# Fitting a nanobody to a head-to-tail stopper

The starting design is a nanobody that sits across several loops and neighbouring strands of its target, the head-to-tail stopper from Corynebacterium. Every structure here is predicted, and every change in binding is a computational model's estimate, not a measurement.

Target sequence: MIWQTPLRVVKAGREPDPYNPKGGKLTLDPDNGATLQDEEFLVECQPVELAEDTAAGTRVHTRTSWQVITRPGAHIDGLDATDGVLVDGIDGVLEIVGEIGRVNHDRLGHDEFTVTRWEG

Starting nanobody: QVQLQESGGGLVQAGGSLRLSCAASGSTSSIGNMGWYRQAPGKQRELVAVITDYGALYADSVKGRFTISRDNAKNTVYLQMDSLRPEDTAVYYCNARLRSPYPESYWGQGTQVTVSS

Predicted starting complex, target first:
Amino acid sequence: MIWQTPLRVVKAGREPDPYNPKGGKLTLDPDNGATLQDEEFLVECQPVELAEDTAAGTRVHTRTSWQVITRPGAHIDGLDATDGVLVDGIDGVLEIVGEIGRVNHDRLGHDEFTVTRWEG
Amino acid sequence: QVQLQESGGGLVQAGGSLRLSCAASGSTSSIGNMGWYRQAPGKQRELVAVITDYGALYADSVKGRFTISRDNAKNTVYLQMDSLRPEDTAVYYCNARLRSPYPESYWGQGTQVTVSS
């Protein structure tokens, strides 16, 4: 059963910056303006691994991540790579890694992106 | 293995308040997010509120009226529901998600909330 995992967008907020109110750091913290969108998307969501190097050049640990793919013909309009998601069955708020792949096609277009746990 | 038990549902008139509780037992140390979902007859289940390590997130339809909170010493999550409306009528389900790389969550049996006009 594919494309059955519920997902909701968490729109990024901004941390307070009294000297630059429109330039505050983007955040997924609900106390700093991150908000949950009501619209639910049904996606395919599969674990993947992202390799990370240390400052010493030693490969230490892979970071658990998930590849998200929307249904053919479905897009998550307005999703920005600085936003996050809640995915049914997965703990935490997930942040987007890298860019959102947007495949535009009349019937087969979709969005795809990689997410990992946001850790504050 | 985690077991969830909801309580606090019932019949209330519009504008009233209810407080739902969800007690977790079993292997509770691996629990991450906890939350409340609801399902009205003939509708799909919808997320109401979730509490994470970094705070609470709410569906727009309940924001400002409902408050989710957690007492980690009691392994219990609460949903304070104020200014209730007839459209809040539903079975409310508690959900707990595990801190696992694989999707895994547990559900309670549900508690009925009925809001009369």

Residues are numbered sequentially along each chain, not by an antibody scheme.

The nanobody's third binding loop, CDR3, lies along an acidic target loop, where its R97 and R99 form salt bridges with the target's D88 and D91. N33, in CDR1, meets the same loop. In CDR2, Y54 rests against the target's C-terminal end and L57 against target P30, T35 and L36. The nanobody's framework joins in through L47 and D60.

Each candidate mutates the current lead, the best design so far.

## CDR2 and its neighbours

Problem: What comes of L to F at position 57, in CDR2, with S to T at position 100, in CDR3?

Solution: The candidate scores above the start and becomes the current lead. F57 keeps leucine's contacts and adds target V10 and A34, so the ring may fill this largely nonpolar patch better. T100 only grazes target W66 and R117, though neither mutation is tested alone. Elsewhere, binder T52 and Y54 gain target V93, Y54 also reaches L28, and binder N33 loses some contacts.

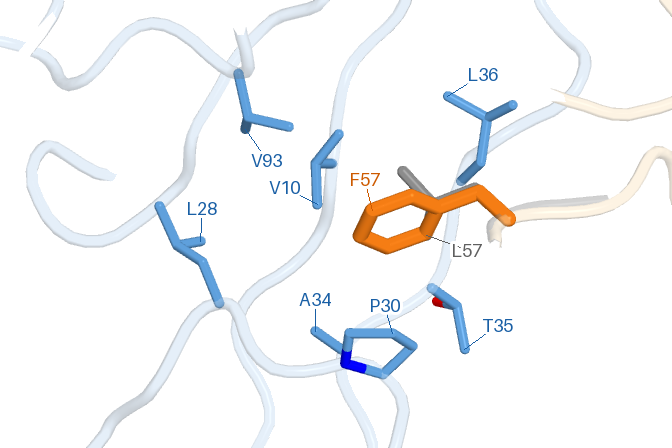
L to F at position 57, old side chain gray and new orange, with target residues including V10, P30, A34 and L36 in blue. Throughout, dashed lines are the polar contacts of just the one model drawn; some don't hold up in repeat predictions, and the text doesn't count them.

Problem: How does F to Q at position 57 fare?

Solution: It scores far below the current lead. The ring lay against target V10, P30 and A34 through L36, whereas the glutamine variant cannot be placed reliably. A polar amide probably suits that greasy surface poorly.

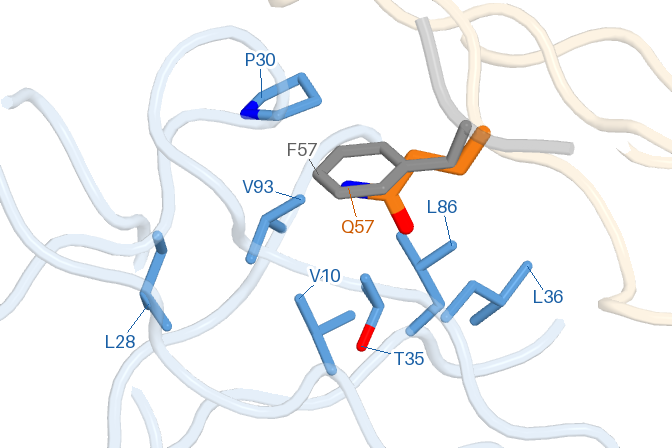
F to Q at position 57, near target V10, P30 and L36.

Problem: What about F to W at position 57?

Solution: This also scores far below the current lead, with no dependable binding position. Tryptophan is still aromatic, so the likely trouble is that its double ring outgrows the space phenylalanine occupies.

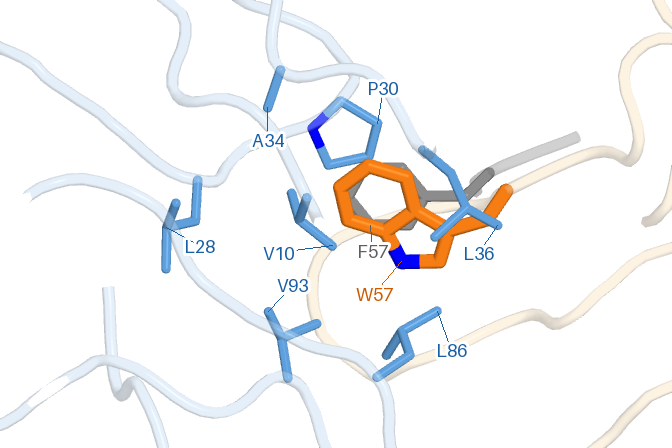
F to W at position 57, among target V10, P30, L36 and L86.

Problem: What follows from Y to E at position 54?

Solution: The candidate scores far below the current lead. Tyrosine leans on target L28 and V93 and hydrogen bonds to E95. The variant's placement is uncertain, but glutamate would remove the ring and plausibly be repelled by that acidic partner.

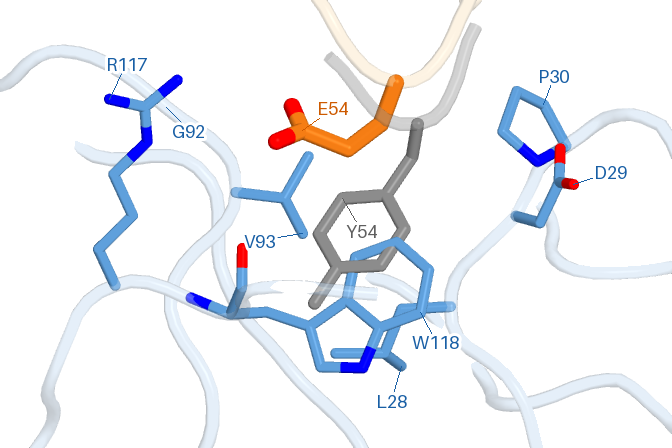
Y to E at position 54, near target L28, D29 and V93.

Problem: How do N to R at position 33, in CDR1, and L to R at position 98, in CDR3, perform together?

Solution: They score far below the current lead, and no convincing complex emerges. N33 had a backbone hydrogen bond with target D91, which L98 only brushed. Adding positive charge near an acid is apparently not enough, perhaps because a long arginine also needs room.

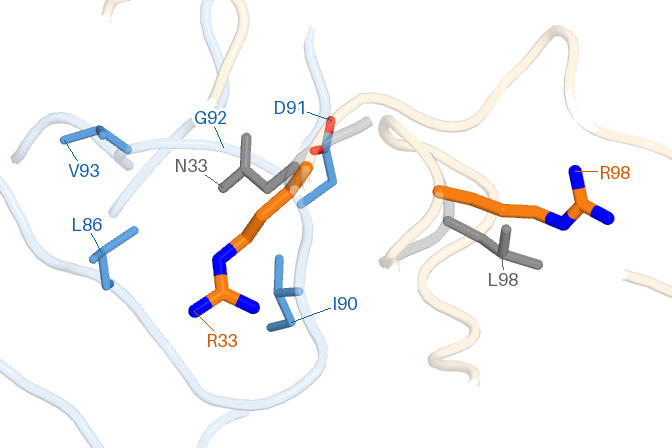
N to R at position 33 and L to R at position 98, laid onto the earlier design's pose beside target I90, D91 and G92.

Problem: What does Y to E at position 58 do?

Solution: It scores below the current lead. This CDR2 tyrosine skims target L36, while glutamate finds no lasting partner. So faint a contact explains little, though extra negative charge may be unwelcome against an acidic target.

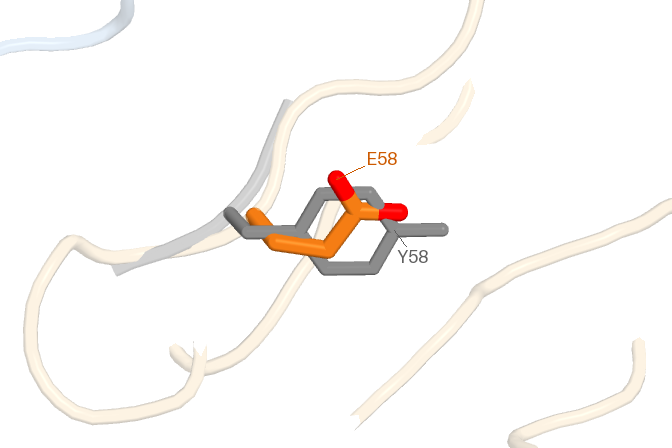
Y to E at position 58, with no target residue close enough to draw.

Problem: Where does Y to A at position 54 land?

Solution: It scores below the current lead. Alanine touches target W118 in place of L28, V93 and E95, probably lacking the reach to hold them. Binder N33 regains contacts, but binder F57 loses target A34, and binder R97 loses its hydrogen bonds to the target backbone.

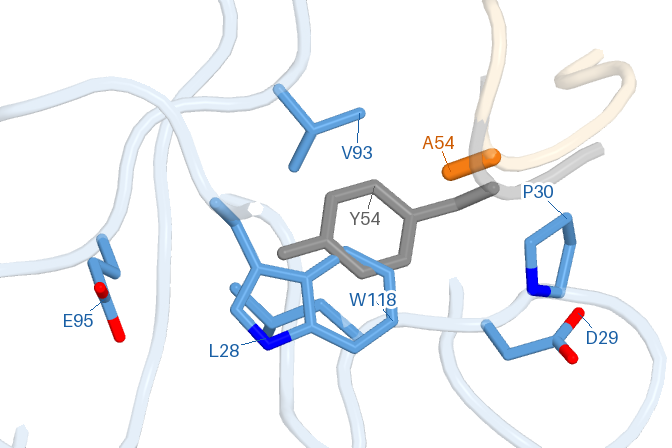
Y to A at position 54, with target L28, V93, E95 and W118.

Problem: What happens with Y to F at position 54 plus S to I at position 105, in CDR3?

Solution: The pair scores far below the current lead and has no trustworthy placement. Phenylalanine lacks tyrosine's hydroxyl for bonding to target E95, while isoleucine adds greasy bulk where serine just reached target G89. Either could be responsible.

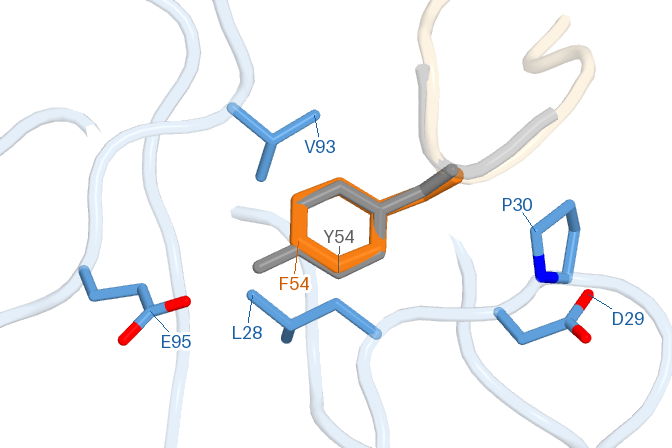
Y to F at position 54, beside target L28, V93 and E95.

Problem: And Y to W at position 54?

Solution: Tryptophan scores above the current lead and is carried forward. It keeps target L28 and V93 and adds D29, while the hydrogen bond to E95 disappears. The broader ring seems to cover enough surface to outweigh that loss.

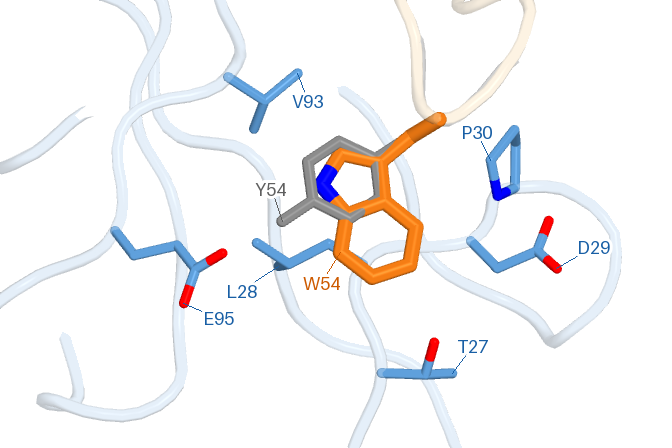
Y to W at position 54, with target L28, D29, V93 and E95.

## Around target D91 and P30

Problem: What results from W to T at position 54 with R to K at position 99?

Solution: This candidate scores below the current lead. Threonine trades target L28, D29 and V93 for W118, much as alanine did. Lysine stays against target D91 but, despite its positive charge, does not reproduce arginine's salt bridge. Both losses may contribute.

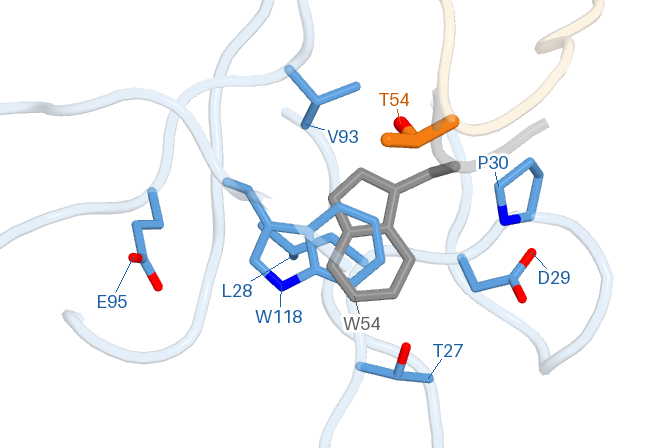
W to T at position 54, near target L28, D29, V93 and W118.

Problem: How does CDR3 respond to L to K at position 98 and R to V at position 99?

Solution: The result scores below the current lead. Valine still touches target D91 but cannot form a salt bridge, and K98 makes only glancing contact with target G89 and D91. A charge one position along seems a poor substitute.

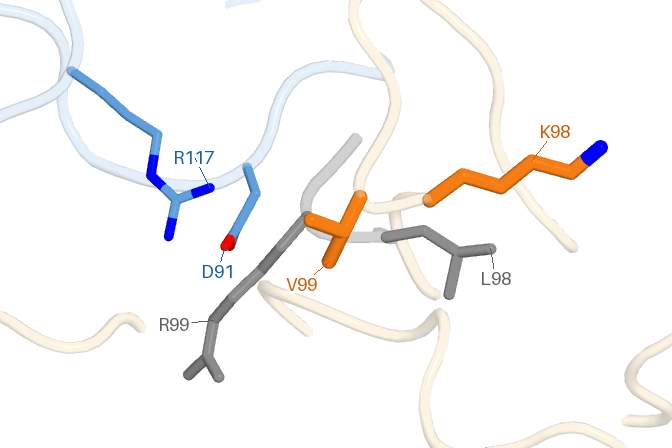
R to V at position 99 and L to K at position 98, with target D91 and R117.

Problem: What is the effect of F to P at position 57?

Solution: It scores far below the current lead, leaving the binding arrangement unresolved. Proline probably cannot span the patch around target V10 and L36 as phenylalanine does, and its constrained backbone may distort CDR2.

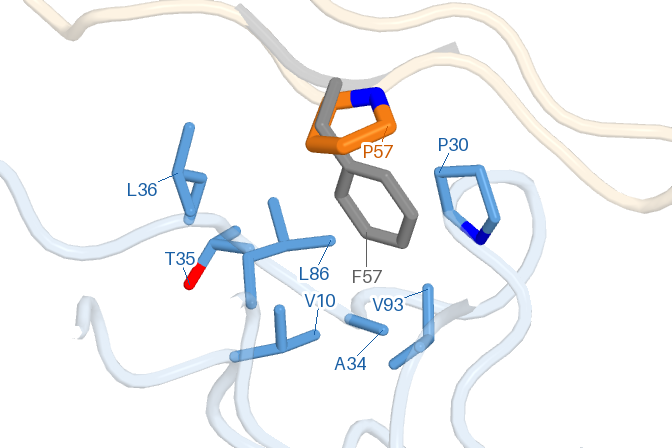
F to P at position 57, laid onto the earlier design's pose near target V10, P30 and L36.

Problem: How does A to H at position 59, in CDR2, compare?

Solution: It scores about level with the current lead, so alanine stays. Histidine turns a faint touch on target D38 into fuller contact, and binder R45 gains a salt bridge with target D88. These additions bring no clear predicted benefit, for reasons the contacts do not reveal.

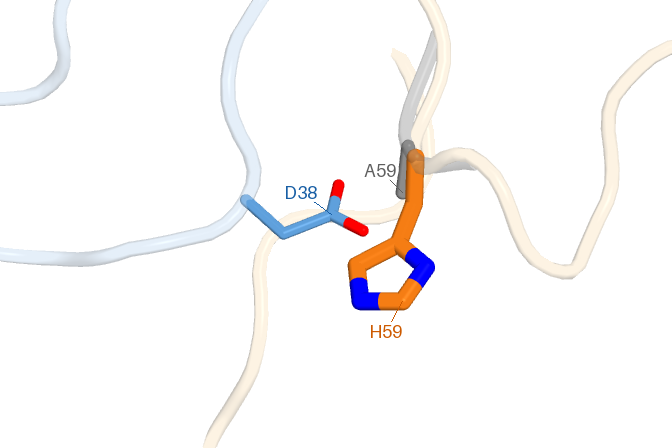
A to H at position 59, beside target D38.

Problem: What about G to P at position 55 with S to A at position 105?

Solution: Together they score far below the current lead. Glycine hardly met target P30, whereas proline settles against P30 and V93, and alanine gives up serine's light touch on target G89. Binder T52 and W54 both lose target V93, and W54 loses L28 too. Proline may be displacing its neighbours, although its effect is not isolated.

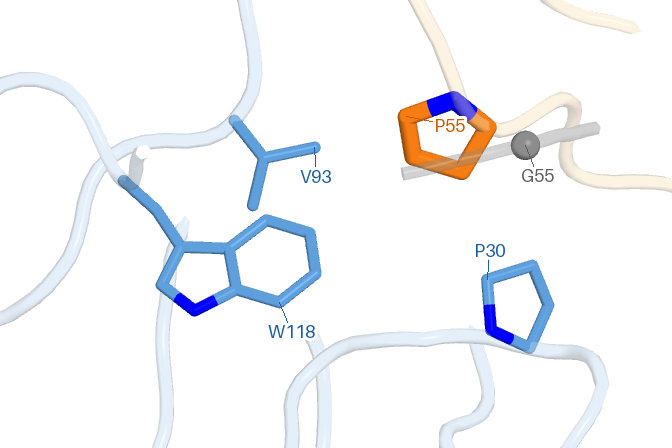
G to P at position 55, with target P30, V93 and W118.

Problem: Where do Y to R at position 58 and L to G at position 98 leave the design?

Solution: It scores far below the current lead, without a credible docking position. The old side chains only grazed target L36 and D91 respectively, so direct contacts do not explain the drop. They may instead help shape the nanobody's own loops.

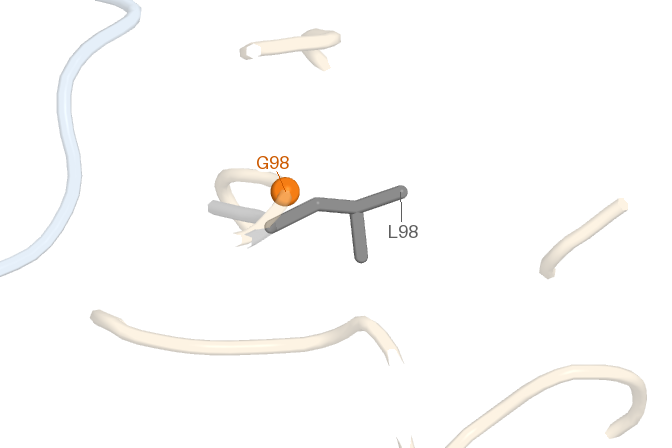
L to G at position 98, with no target residue near enough to show.

Problem: What does G to Y at position 32 do in CDR1?

Solution: The mutation scores far below the current lead, and the complex cannot be modelled with confidence. Glycine sits just within reach of target D91. A large ring might crowd that spot, or the loop might need glycine's flexibility.

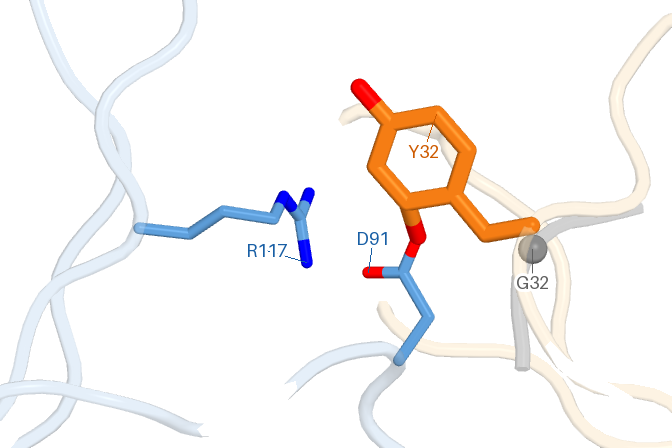
G to Y at position 32, near target D91 and R117.

## Along the target loop from D88 to V93

Problem: How does R to L at position 97, in CDR3, turn out?

Solution: It scores above the current lead and takes its place. Arginine made a salt bridge with target D88 and hydrogen bonds to the backbone of V87 and I90. Leucine surrenders these but stays against target G89, I90 and D91, while binder N33 recovers a hydrogen bond to the target's G92 backbone. A compact nonpolar side chain may fit more easily here, and it avoids the cost of stripping water from a charge.

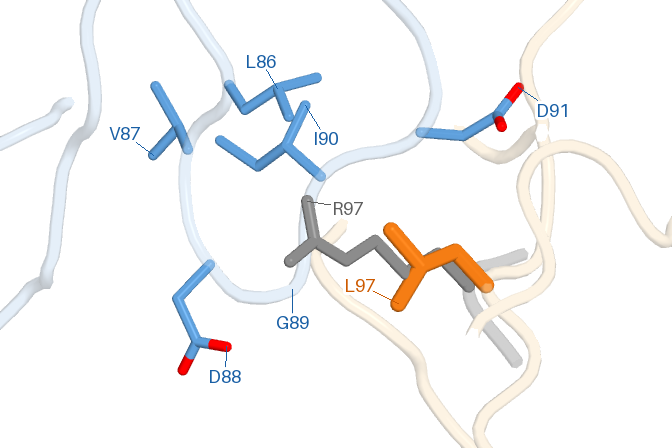
R to L at position 97, along target L86 through D91.

Problem: What comes of T to V at position 52 with G to R at position 55, both in CDR2?

Solution: The combination scores far below the current lead. Valine keeps target V93 and adds G92. Arginine, replacing a glycine that scarcely reached target P30, contacts P30 and W118 and forms a salt bridge with D29. However, binder W54 loses target L28 and D29. As with proline, a side chain at 55 appears to gain contacts at the tryptophan's expense, though valine may share the blame.

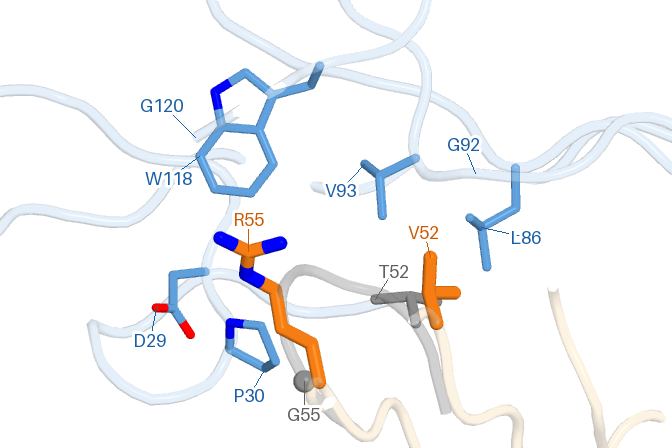
G to R at position 55 and T to V at position 52, with target D29, P30, G92, V93 and W118.

Problem: What happens with L to R at position 98 and S to Q at position 105?

Solution: This candidate scores above the current lead, and both mutations are kept. Serine had no stable contact by this stage, while the longer glutamine hydrogen bonds to target D88 and rests against G89. R98, like leucine, only skims target D91, although its charge may suit the acidic loop. The contacts point toward Q105, but the two effects cannot be separated. Since R98 is tolerated here, arginine at 33 becomes the likelier cause of that earlier pair's drop.

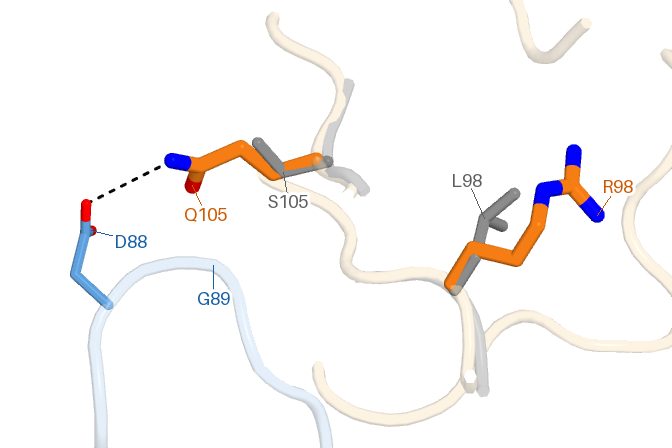
S to Q at position 105 and L to R at position 98, beside target D88 and G89.

## The whole interface

That candidate is the best design overall, scoring far above the start with a confidently predicted interface. Its new residues are W54, F57, L97, R98, T100 and Q105.

Final nanobody: QVQLQESGGGLVQAGGSLRLSCAASGSTSSIGNMGWYRQAPGKQRELVAVITDWGAFYADSVKGRFTISRDNAKNTVYLQMDSLRPEDTAVYYCNALRRTPYPEQYWGQGTQVTVSS

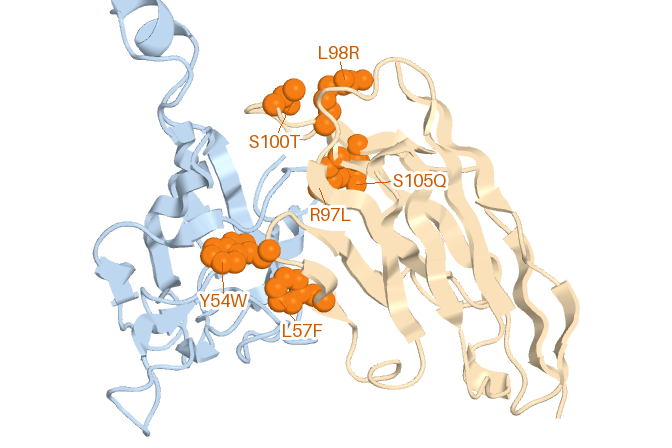
The whole final complex, with the target pale blue, the binder pale orange and side chains that differ from the start as orange spheres.

In CDR2, the predictions favor aromatic side chains of particular sizes. Position 54 does best with tryptophan, spread across target L28, D29 and V93, while small or acidic replacements score lower. Position 57 suits phenylalanine on the patch formed by target V10, P30 and A34 through L36. Leucine is workable there, but glutamine, proline and tryptophan are strongly disfavored.

In CDR3, the favored design combines close fit with well-placed polar groups: leucine at 97 against target G89 through D91, arginine at 99 paired with target D91, and glutamine at 105 reaching target D88, introduced alongside arginine at 98. Backbone hydrogen bonds from binder N33, P101 and E104 to target D91, W66 and G89 appear in both the starting and final designs.

The predictions argue against glutamate at 54 or 58 and a bulky ring at 32. On the weaker evidence of paired mutations, they also favor keeping binder N33 and G55. Above all, they discourage adding a contact or salt bridge that pulls the binder's W54 or F57 away from the surface it already covers.